# Fitting a minibinder to a Gemmiger head-tail connector protein

The target is a head-tail connector protein from Gemmiger, or possibly one domain of it. Its site is largely helical and hydrophobic, with aromatic residues such as Tyr43, Phe67, Phe88 and Tyr92 alongside leucines, valines and alanines.

Target sequence: MKLLEVDTATAASYCNVPDYDTDGIKVLETIVMPAAKARLESYTGMKAEALNEYEDVTVAYLALCSFLYDNRSMVVENDKENAVLDAFLAAYCVNLVPGAGDA

The starting binder has 72 residues and meets the site mainly through the first of its two helices.

Starting sequence: SPREERKAKILRLKVRAILKIIELMTIQIKYENNLDKLSKEEKERMIKRMKELMKEIKEIMKEIKEEEEKLQ

This is the structural model for those sequences.
Amino acid sequence: MKLLEVDTATAASYCNVPDYDTDGIKVLETIVMPAAKARLESYTGMKAEALNEYEDVTVAYLALCSFLYDNRSMVVENDKENAVLDAFLAAYCVNLVPGAGDA
Amino acid sequence: SPREERKAKILRLKVRAILKIIELMTIQIKYENNLDKLSKEEKERMIKRMKELMKEIKEIMKEIKEEEEKLQ
Repeated sequence: MKLLEVDTATAASYCNVPDYDTDGIKVLETIVMPAAKARLESYTGMKAEALNEYEDVTVAYLALCSFLYDNRSMVVENDKENAVLDAFLAAYCVNLVPGAGDA
Repeated sequence: SPREERKAKILRLKVRAILKIIELMTIQIKYENNLDKLSKEEKERMIKRMKELMKEIKEIMKEIKEEEEKLQ
């Protein structure tokens, strides 16, 4: 499946969002999917049209959608999406192990 | 072409890194949100997995950098 072939129904299936959850579908379509695509373009340095030639990218896109959707409760109050995106960006910077201790 | 094959390799490495970063963030969020509920053994397992992911990501990022230098 190519990146640009992923529609809301496909993303909803991967994110376990049922058809009758109209609020969940709206969040997925209008917030999560655009945010996931923007992050994928930023990280790779490539536009979605170019990424469409590489089907492996679709796996990363869907995984990112699932991650953002699972953490969507942080975006329900208008600006909580920034907290989820900040967590993603912080992890991208690599120094994320909380304390060095095993205990 | 060799140049196009190198670009494809770099993109595949970036995809692998993205997937590992997502797993790392998922574990970090679960760890931080459940500090009071996680047993010591569960915390140790999660920290060990996070350390493994960080090492794997660092190795992938180094390989990406090396491959990008070959395009110059």

All structures here are modeled, and every binding outcome is computed rather than measured. Each variant is made from the working design, the best so far, and compared with it. Changes always refer to the binder.

## The target's Val57 patch and Tyr92 edge

Problem: What does V15L, in helix 1, do to binding?

Solution: It is predicted to improve binding and enters the working design. Val15 packs against target Val57, while the longer leucine also reaches Asp56, which may explain the gain. As the pose shifts, binder Arg12 forms a salt bridge with Asp56, although binder Leu11 leaves Val57 and binder Lys14 loses its hydrogen bond to the target Thr44 backbone.

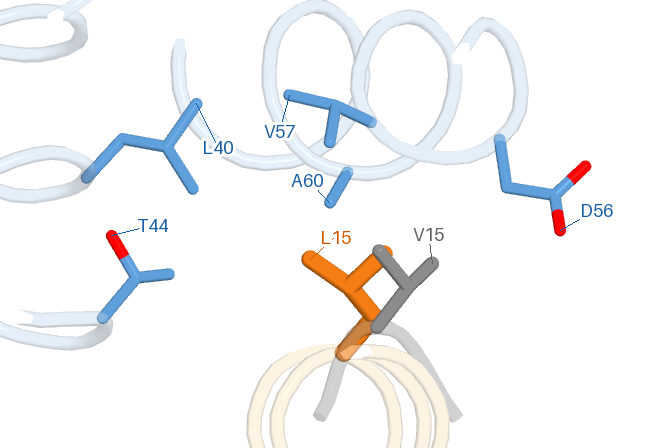
V15L near target Asp56 and Val57, with the old side chain gray, the new one orange and target residues blue, as in all close-ups. These views use one predicted model apiece and draw its polar contacts as dashes; only those that persist from model to model count as bonds in the text.

Problem: How does A8M/L11Q/L19F fare?

Solution: The predicted loss is large, and no reliable pose emerges. Binder Ala8 grazes target Tyr54, Leu11 nestles among target Thr44, Met46, Leu51 and Tyr54, and Leu19 rests on target Ala60. Polar glutamine may suit that oily cluster poorly, or the larger side chains may crowd their neighbors.

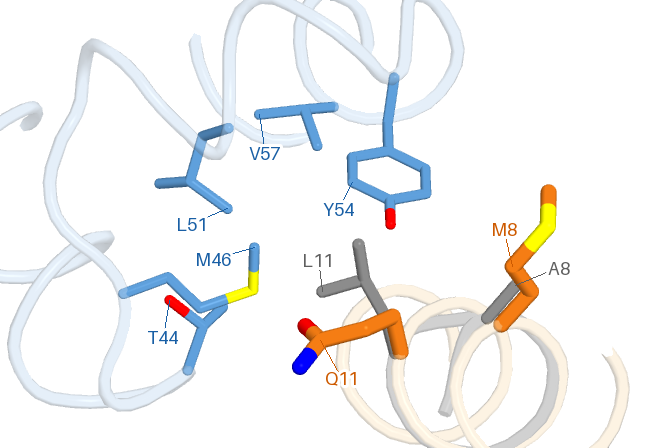
L11Q and A8M laid onto the earlier pose, near target Met46, Leu51 and Tyr54.

Problem: What follows from M54Q, in helix 2?

Solution: A predicted gain follows, and Gln54 is kept. Methionine only brushes target Tyr92 and glutamine only brushes target Pro98, so direct contacts explain little. In the shifted pose, binder Lys14 regains its bond to the target Thr44 backbone, while the Arg12 salt bridge goes and binder Ile21 leaves target Leu89.

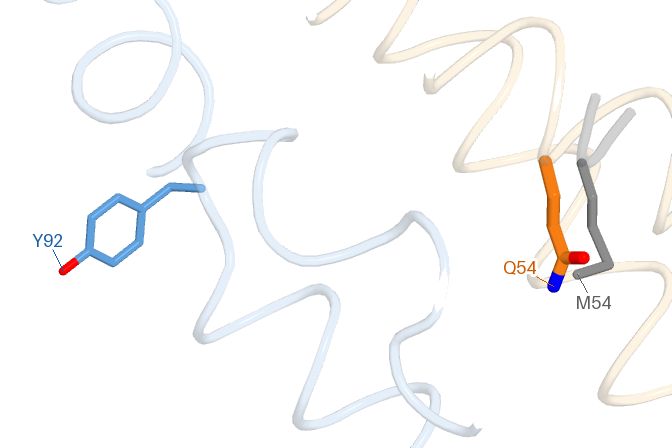
M54Q beside target Tyr92.

Problem: What happens with L19I?

Solution: It is predicted to impair binding severely. Both isomers pack against target Ala60, but the pose moves. Isoleucine branches closer to the backbone, which may fit this surface less well.

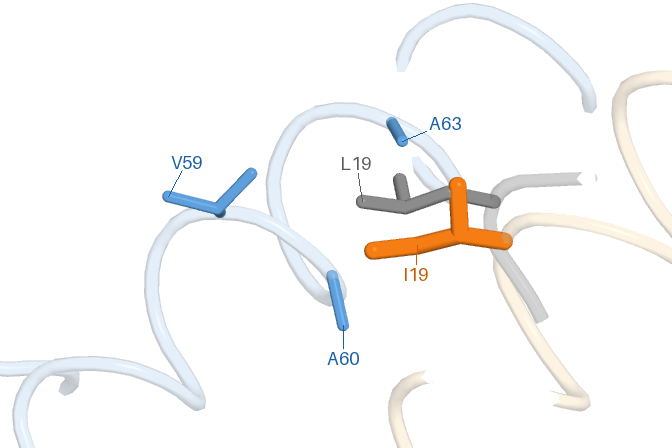
L19I near target Val59, Ala60 and Ala63.

Problem: And L15V, which restores the starting residue?

Solution: The predicted loss is large. The pose shifts, yet valine touches target Asp56 and Val57 just as leucine does. Contacts alone cannot explain the result, but both direct comparisons favor leucine.

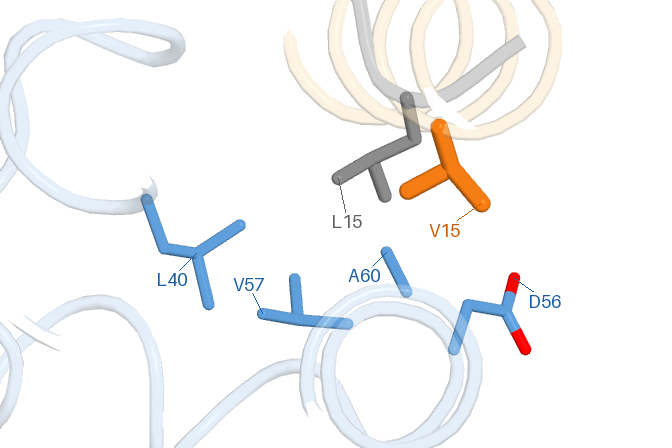
L15V near target Asp56 and Val57.

Problem: What is the effect of L11D/A17I?

Solution: Predicted binding falls sharply, with no dependable pose. Aspartate would put a charge where binder Leu11 meets target Met46 and Leu51, and burying charge is usually costly. Added bulk at binder Ala17, which skims target Tyr43, could also contribute.

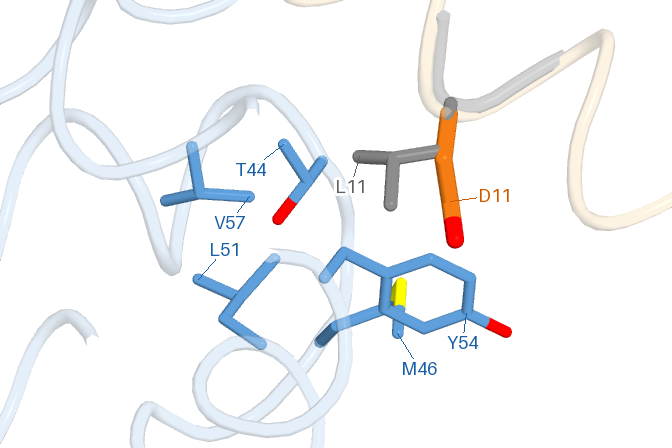
L11D laid onto the earlier pose, near target Thr44, Met46, Leu51 and Tyr54.

Problem: Where does L11F/L24P/M25Y lead?

Solution: It leads to a large predicted loss and no trustworthy pose. Rings replace binder Leu11, beside target Met46, and binder Met25, against target Phe67 and Phe88. Binder Leu24 has no steady contact, but proline there could disrupt the helix, so the rings may not be responsible.

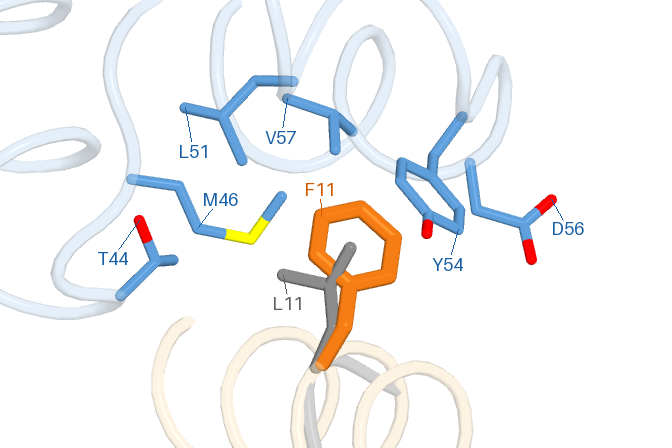
L11F laid onto the earlier pose, near target Met46, Leu51, Tyr54 and Val57.

## The target's aromatic face

Problem: What does Q28E, farther along helix 1, do?

Solution: It is predicted to impair binding greatly. Gln28 has no steady partner, whereas glutamate packs against target Phe88, and the shifted pose brings binder Ile57 onto target Tyr92. The added contacts do not pay off, perhaps because a negative charge now lies against a nonpolar ring.

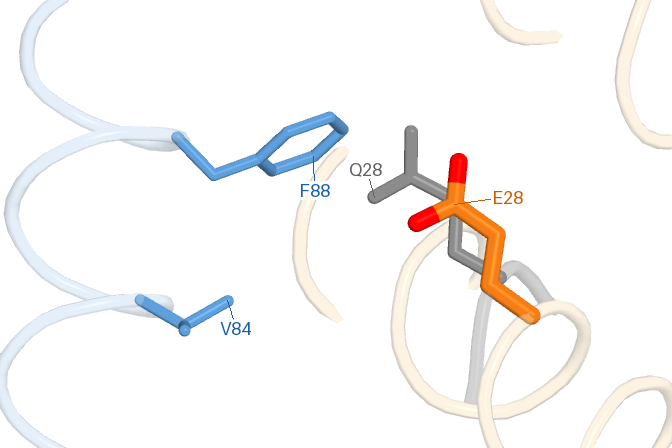
Q28E near target Val84 and Phe88.

Problem: How does Q54E compare?

Solution: This too brings a large predicted loss. The pose moves, and a faint touch on target Pro98 gives way to one on Tyr92. Such slight contacts leave the cause unclear, though glutamine outperforms both methionine and glutamate here.

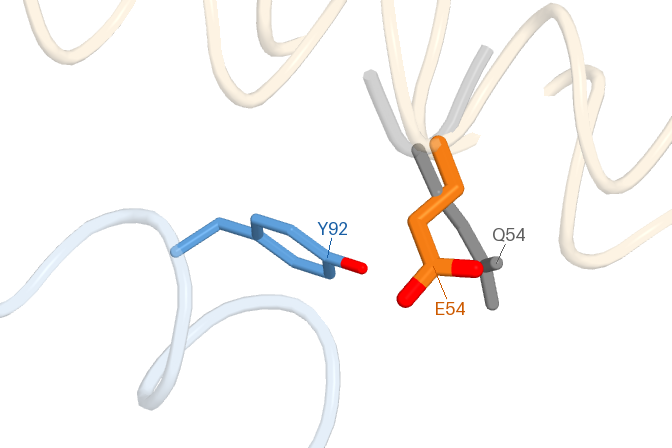
Q54E beside target Tyr92.

Problem: What comes of I29A?

Solution: Binding is predicted to weaken greatly. Binder Ile29 packs against target Phe67 and Met74, while alanine holds no steady contact and the pose shifts. This end of helix 1 seems to need a hydrophobic side chain with more reach.

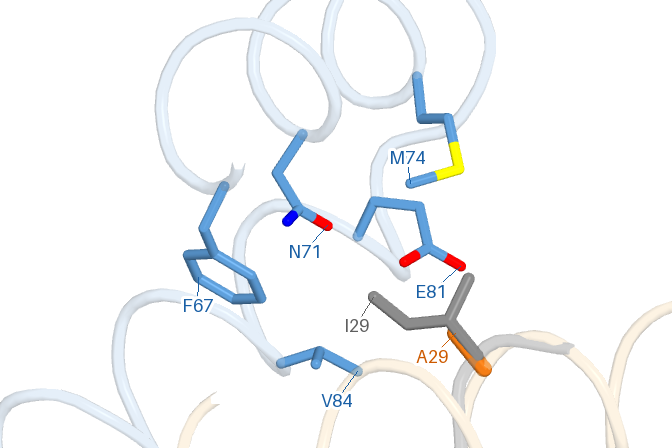
I29A near target Phe67, Met74 and Val84.

Problem: What about K14R/I21F?

Solution: The pair gives a large predicted loss, without a credible pose. Binder Lys14 packs against target Tyr43 and Thr44 and hydrogen-bonds to both, while binder Ile21 leans on target Phe88. Arginine keeps the charge but alters bonding geometry, and phenylalanine adds bulk; either could spoil the fit.

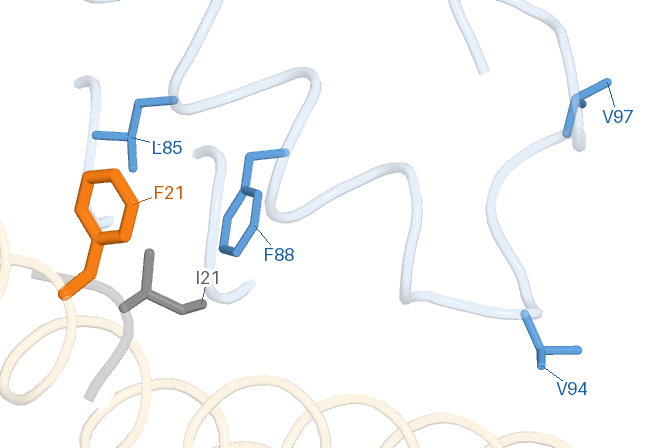
I21F near target Leu85, Phe88, Val94 and Val97.

## The length of binder helix 1

Problem: How does L15M/I21T perform?

Solution: It is predicted to impair binding, though less severely than the earlier losses. Met15 adds target Leu40, Tyr43 and Ala60 to leucine's partners, and Thr21 touches target Tyr92 as well as Phe88. Binder Leu11 and Arg12 also gain packing, but Lys14 loses its bond to the target Thr44 backbone. That loss, or threonine's polarity among rings, may outweigh the additions.

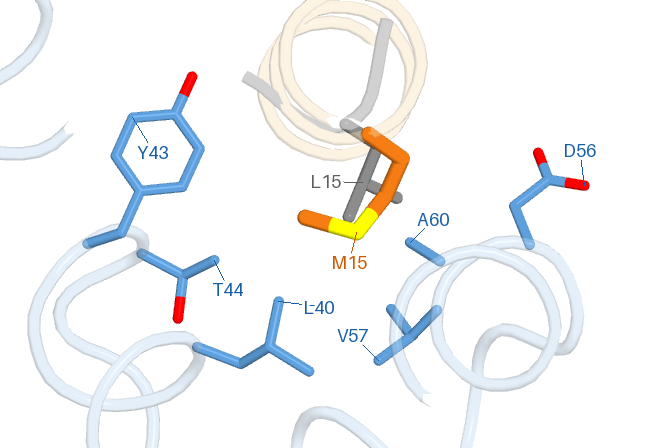
L15M near target Leu40, Tyr43, Asp56, Val57 and Ala60.

Problem: What results from I22F/I29F/I57V?

Solution: The predicted loss is large, and the pose is unresolved. Binder Ile22 fits against target Ala63, Leu64 and Phe67, and binder Ile29 also meets Phe67, so two new rings might crowd it. Binder Ile57 has no steady contact, but its change cannot be excluded as a cause.

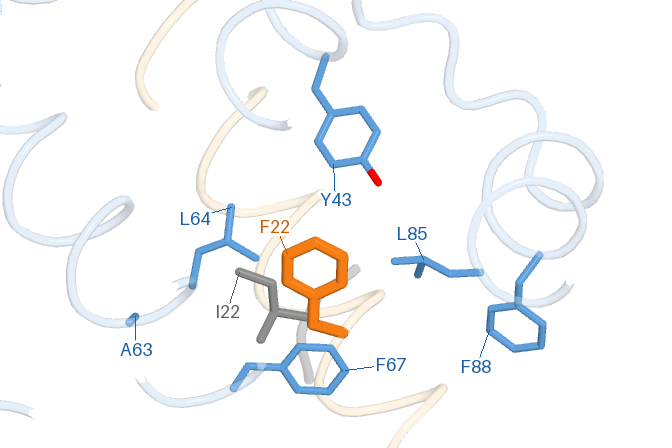
I22F near target Ala63, Leu64 and Phe67.

Problem: What does R12S/A17L/I57M do?

Solution: It is predicted to impair binding heavily, leaving no convincing pose. Binder Arg12 grazes target Asp56, Ala17 grazes target Tyr43, and binder Ile57 has no steady partner. These marginal contacts do not account for the result.

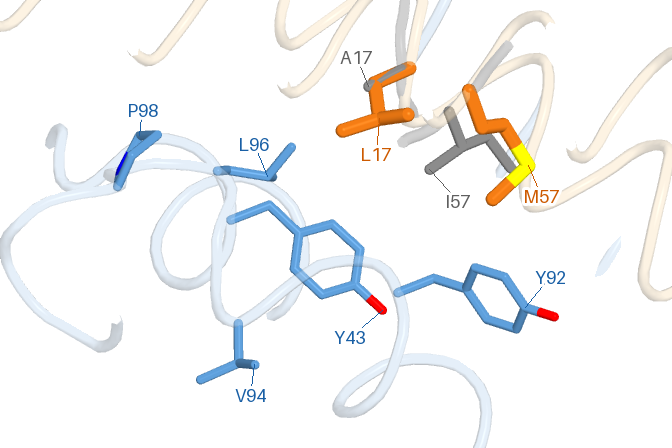
A17L and I57M near target Tyr43, Tyr92 and Leu96.

Problem: And M25R?

Solution: Again the predicted loss is large and no reliable pose appears. Binder Met25 lies against target Phe67 and Phe88. Arginine would bring a long, charged side chain into this nonpolar setting, a plausible cause.

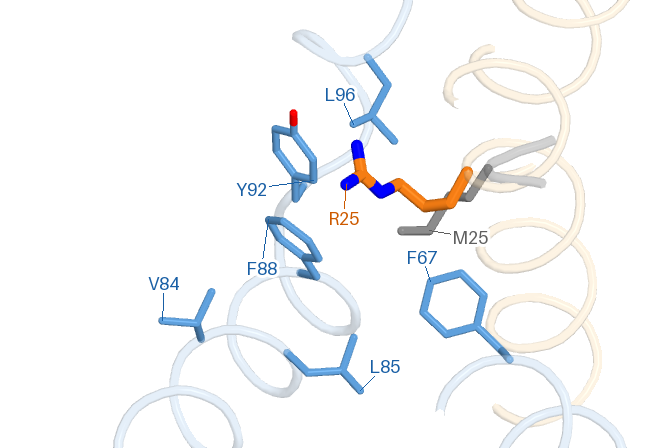
M25R near target Phe67, Leu85 and Phe88.

## The target's Leu40 pocket and binder helix 2

Problem: What is the outcome of I18F/M25S/K58Q?

Solution: It is a predicted gain, and all three changes are kept. Binder Ile18 packs only against target Tyr43, whereas Phe18 also reaches Leu40, Ala60, Leu64 and Leu89, and makes a backbone hydrogen bond to Tyr43. Ser25 retains target Phe67 and trades Phe88 for Leu85, while binder position 58 moves from brushing target Pro98 to brushing Tyr92.

In the new pose, binder Ile21, Leu24 and Ile29 gain target Leu89, Phe88 and Val84, respectively. The ring may fill a hydrophobic pocket while serine makes room, but no variant separates their effects.

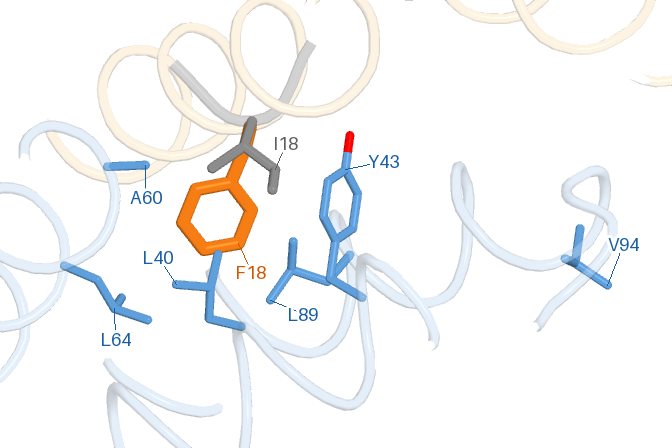
I18F among target Leu40, Tyr43, Ala60, Leu64 and Leu89.

Problem: How does A8L/I21V/Q72V fare?

Solution: Predicted binding drops steeply. Binder Leu8 packs against target Tyr54, which alanine only skims, but Val21 loses target Tyr92 while keeping Phe88 and Leu89. Binder position 72 has no steady contact either way. The Arg12 salt bridge returns, yet binder Leu11 leaves target Leu51 and Phe18 loses its backbone hydrogen bond. Poorer seating of helix 1 may be the cause.

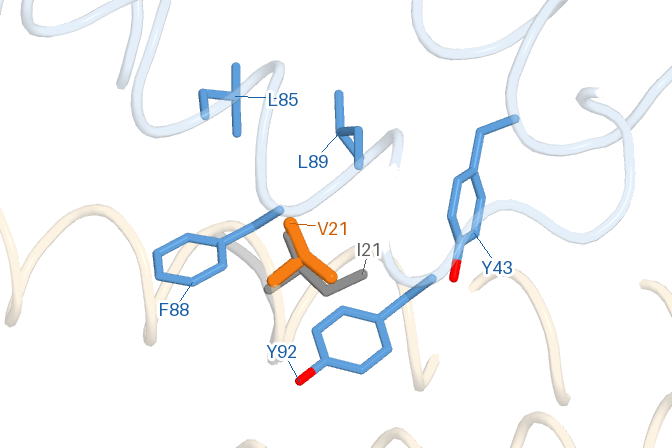
I21V near target Phe88, Leu89 and Tyr92.

Problem: What does M61Q/E68D, in helix 2, do?

Solution: It is predicted to improve binding and is kept. Binder Met61 packs against target Tyr43 and Tyr92; glutamine gives up Tyr43 but adds a hydrogen bond to the Tyr92 backbone. Binder position 68 has no steady contact before or after, so that bond is the likelier explanation, though it is not tested alone.

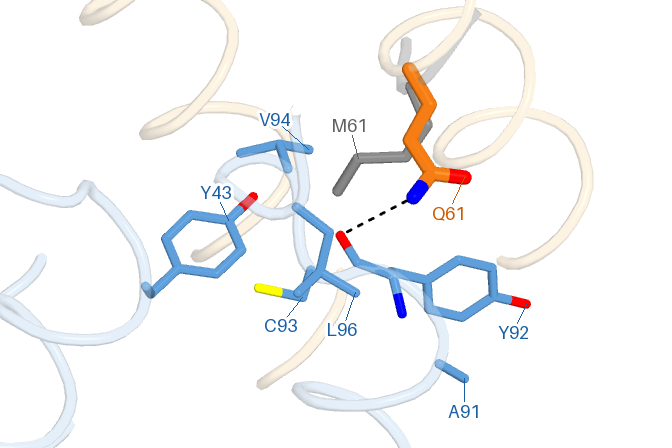
M61Q near target Tyr43 and Tyr92.

## What the target wants

The best design carries V15L/I18F/M25S/M54Q/K58Q/M61Q/E68D. It is predicted to bind far better than the start, with a confidently modeled interface.

Final sequence: SPREERKAKILRLKLRAFLKIIELSTIQIKYENNLDKLSKEEKERMIKRMKELQKEIQEIQKEIKEEDEKLQ

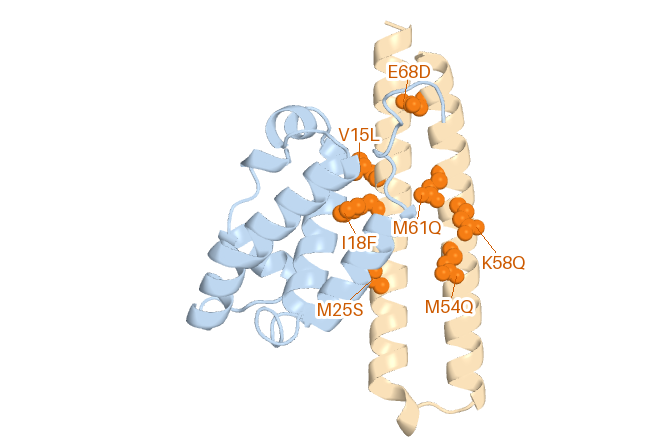
The final complex, with the target pale blue, the binder pale orange and side chains that differ from the start as orange spheres.

The predictions favor a hydrophobic stripe along binder helix 1. Leu11 meets target Met46 and Leu51, Leu15 covers Val57, and Leu19 rests on Ala60. Binder Phe18 occupies the central pocket, flanked by Ile21 against target Phe88, Leu89 and Tyr92 and by Ile22 against Ala63, Leu64 and Phe67. Binder Ile29 holds the far end at target Phe67 and Val84. Single changes support the choices at 15, 19 and 29; the others rest on modeled contacts and combined changes.

Polar side chains border this stripe. Binder Lys14 and Gln61 bond to the target backbone at Thr44 and Tyr92, and binder Asn33 bonds to target Glu81. Neutral glutamine is favored at binder positions 28 and 54, and small serine is accommodated at 25 alongside Phe18.

The predictions argue against arginine at binder position 25, glutamate at 28 or 54, valine at 15, isoleucine at 19 and alanine at 29. Replacing Leu11 or Ile21 also looks risky, though neither is changed alone. On this target, extra contacts appear useful only when their shape and polarity suit the surface.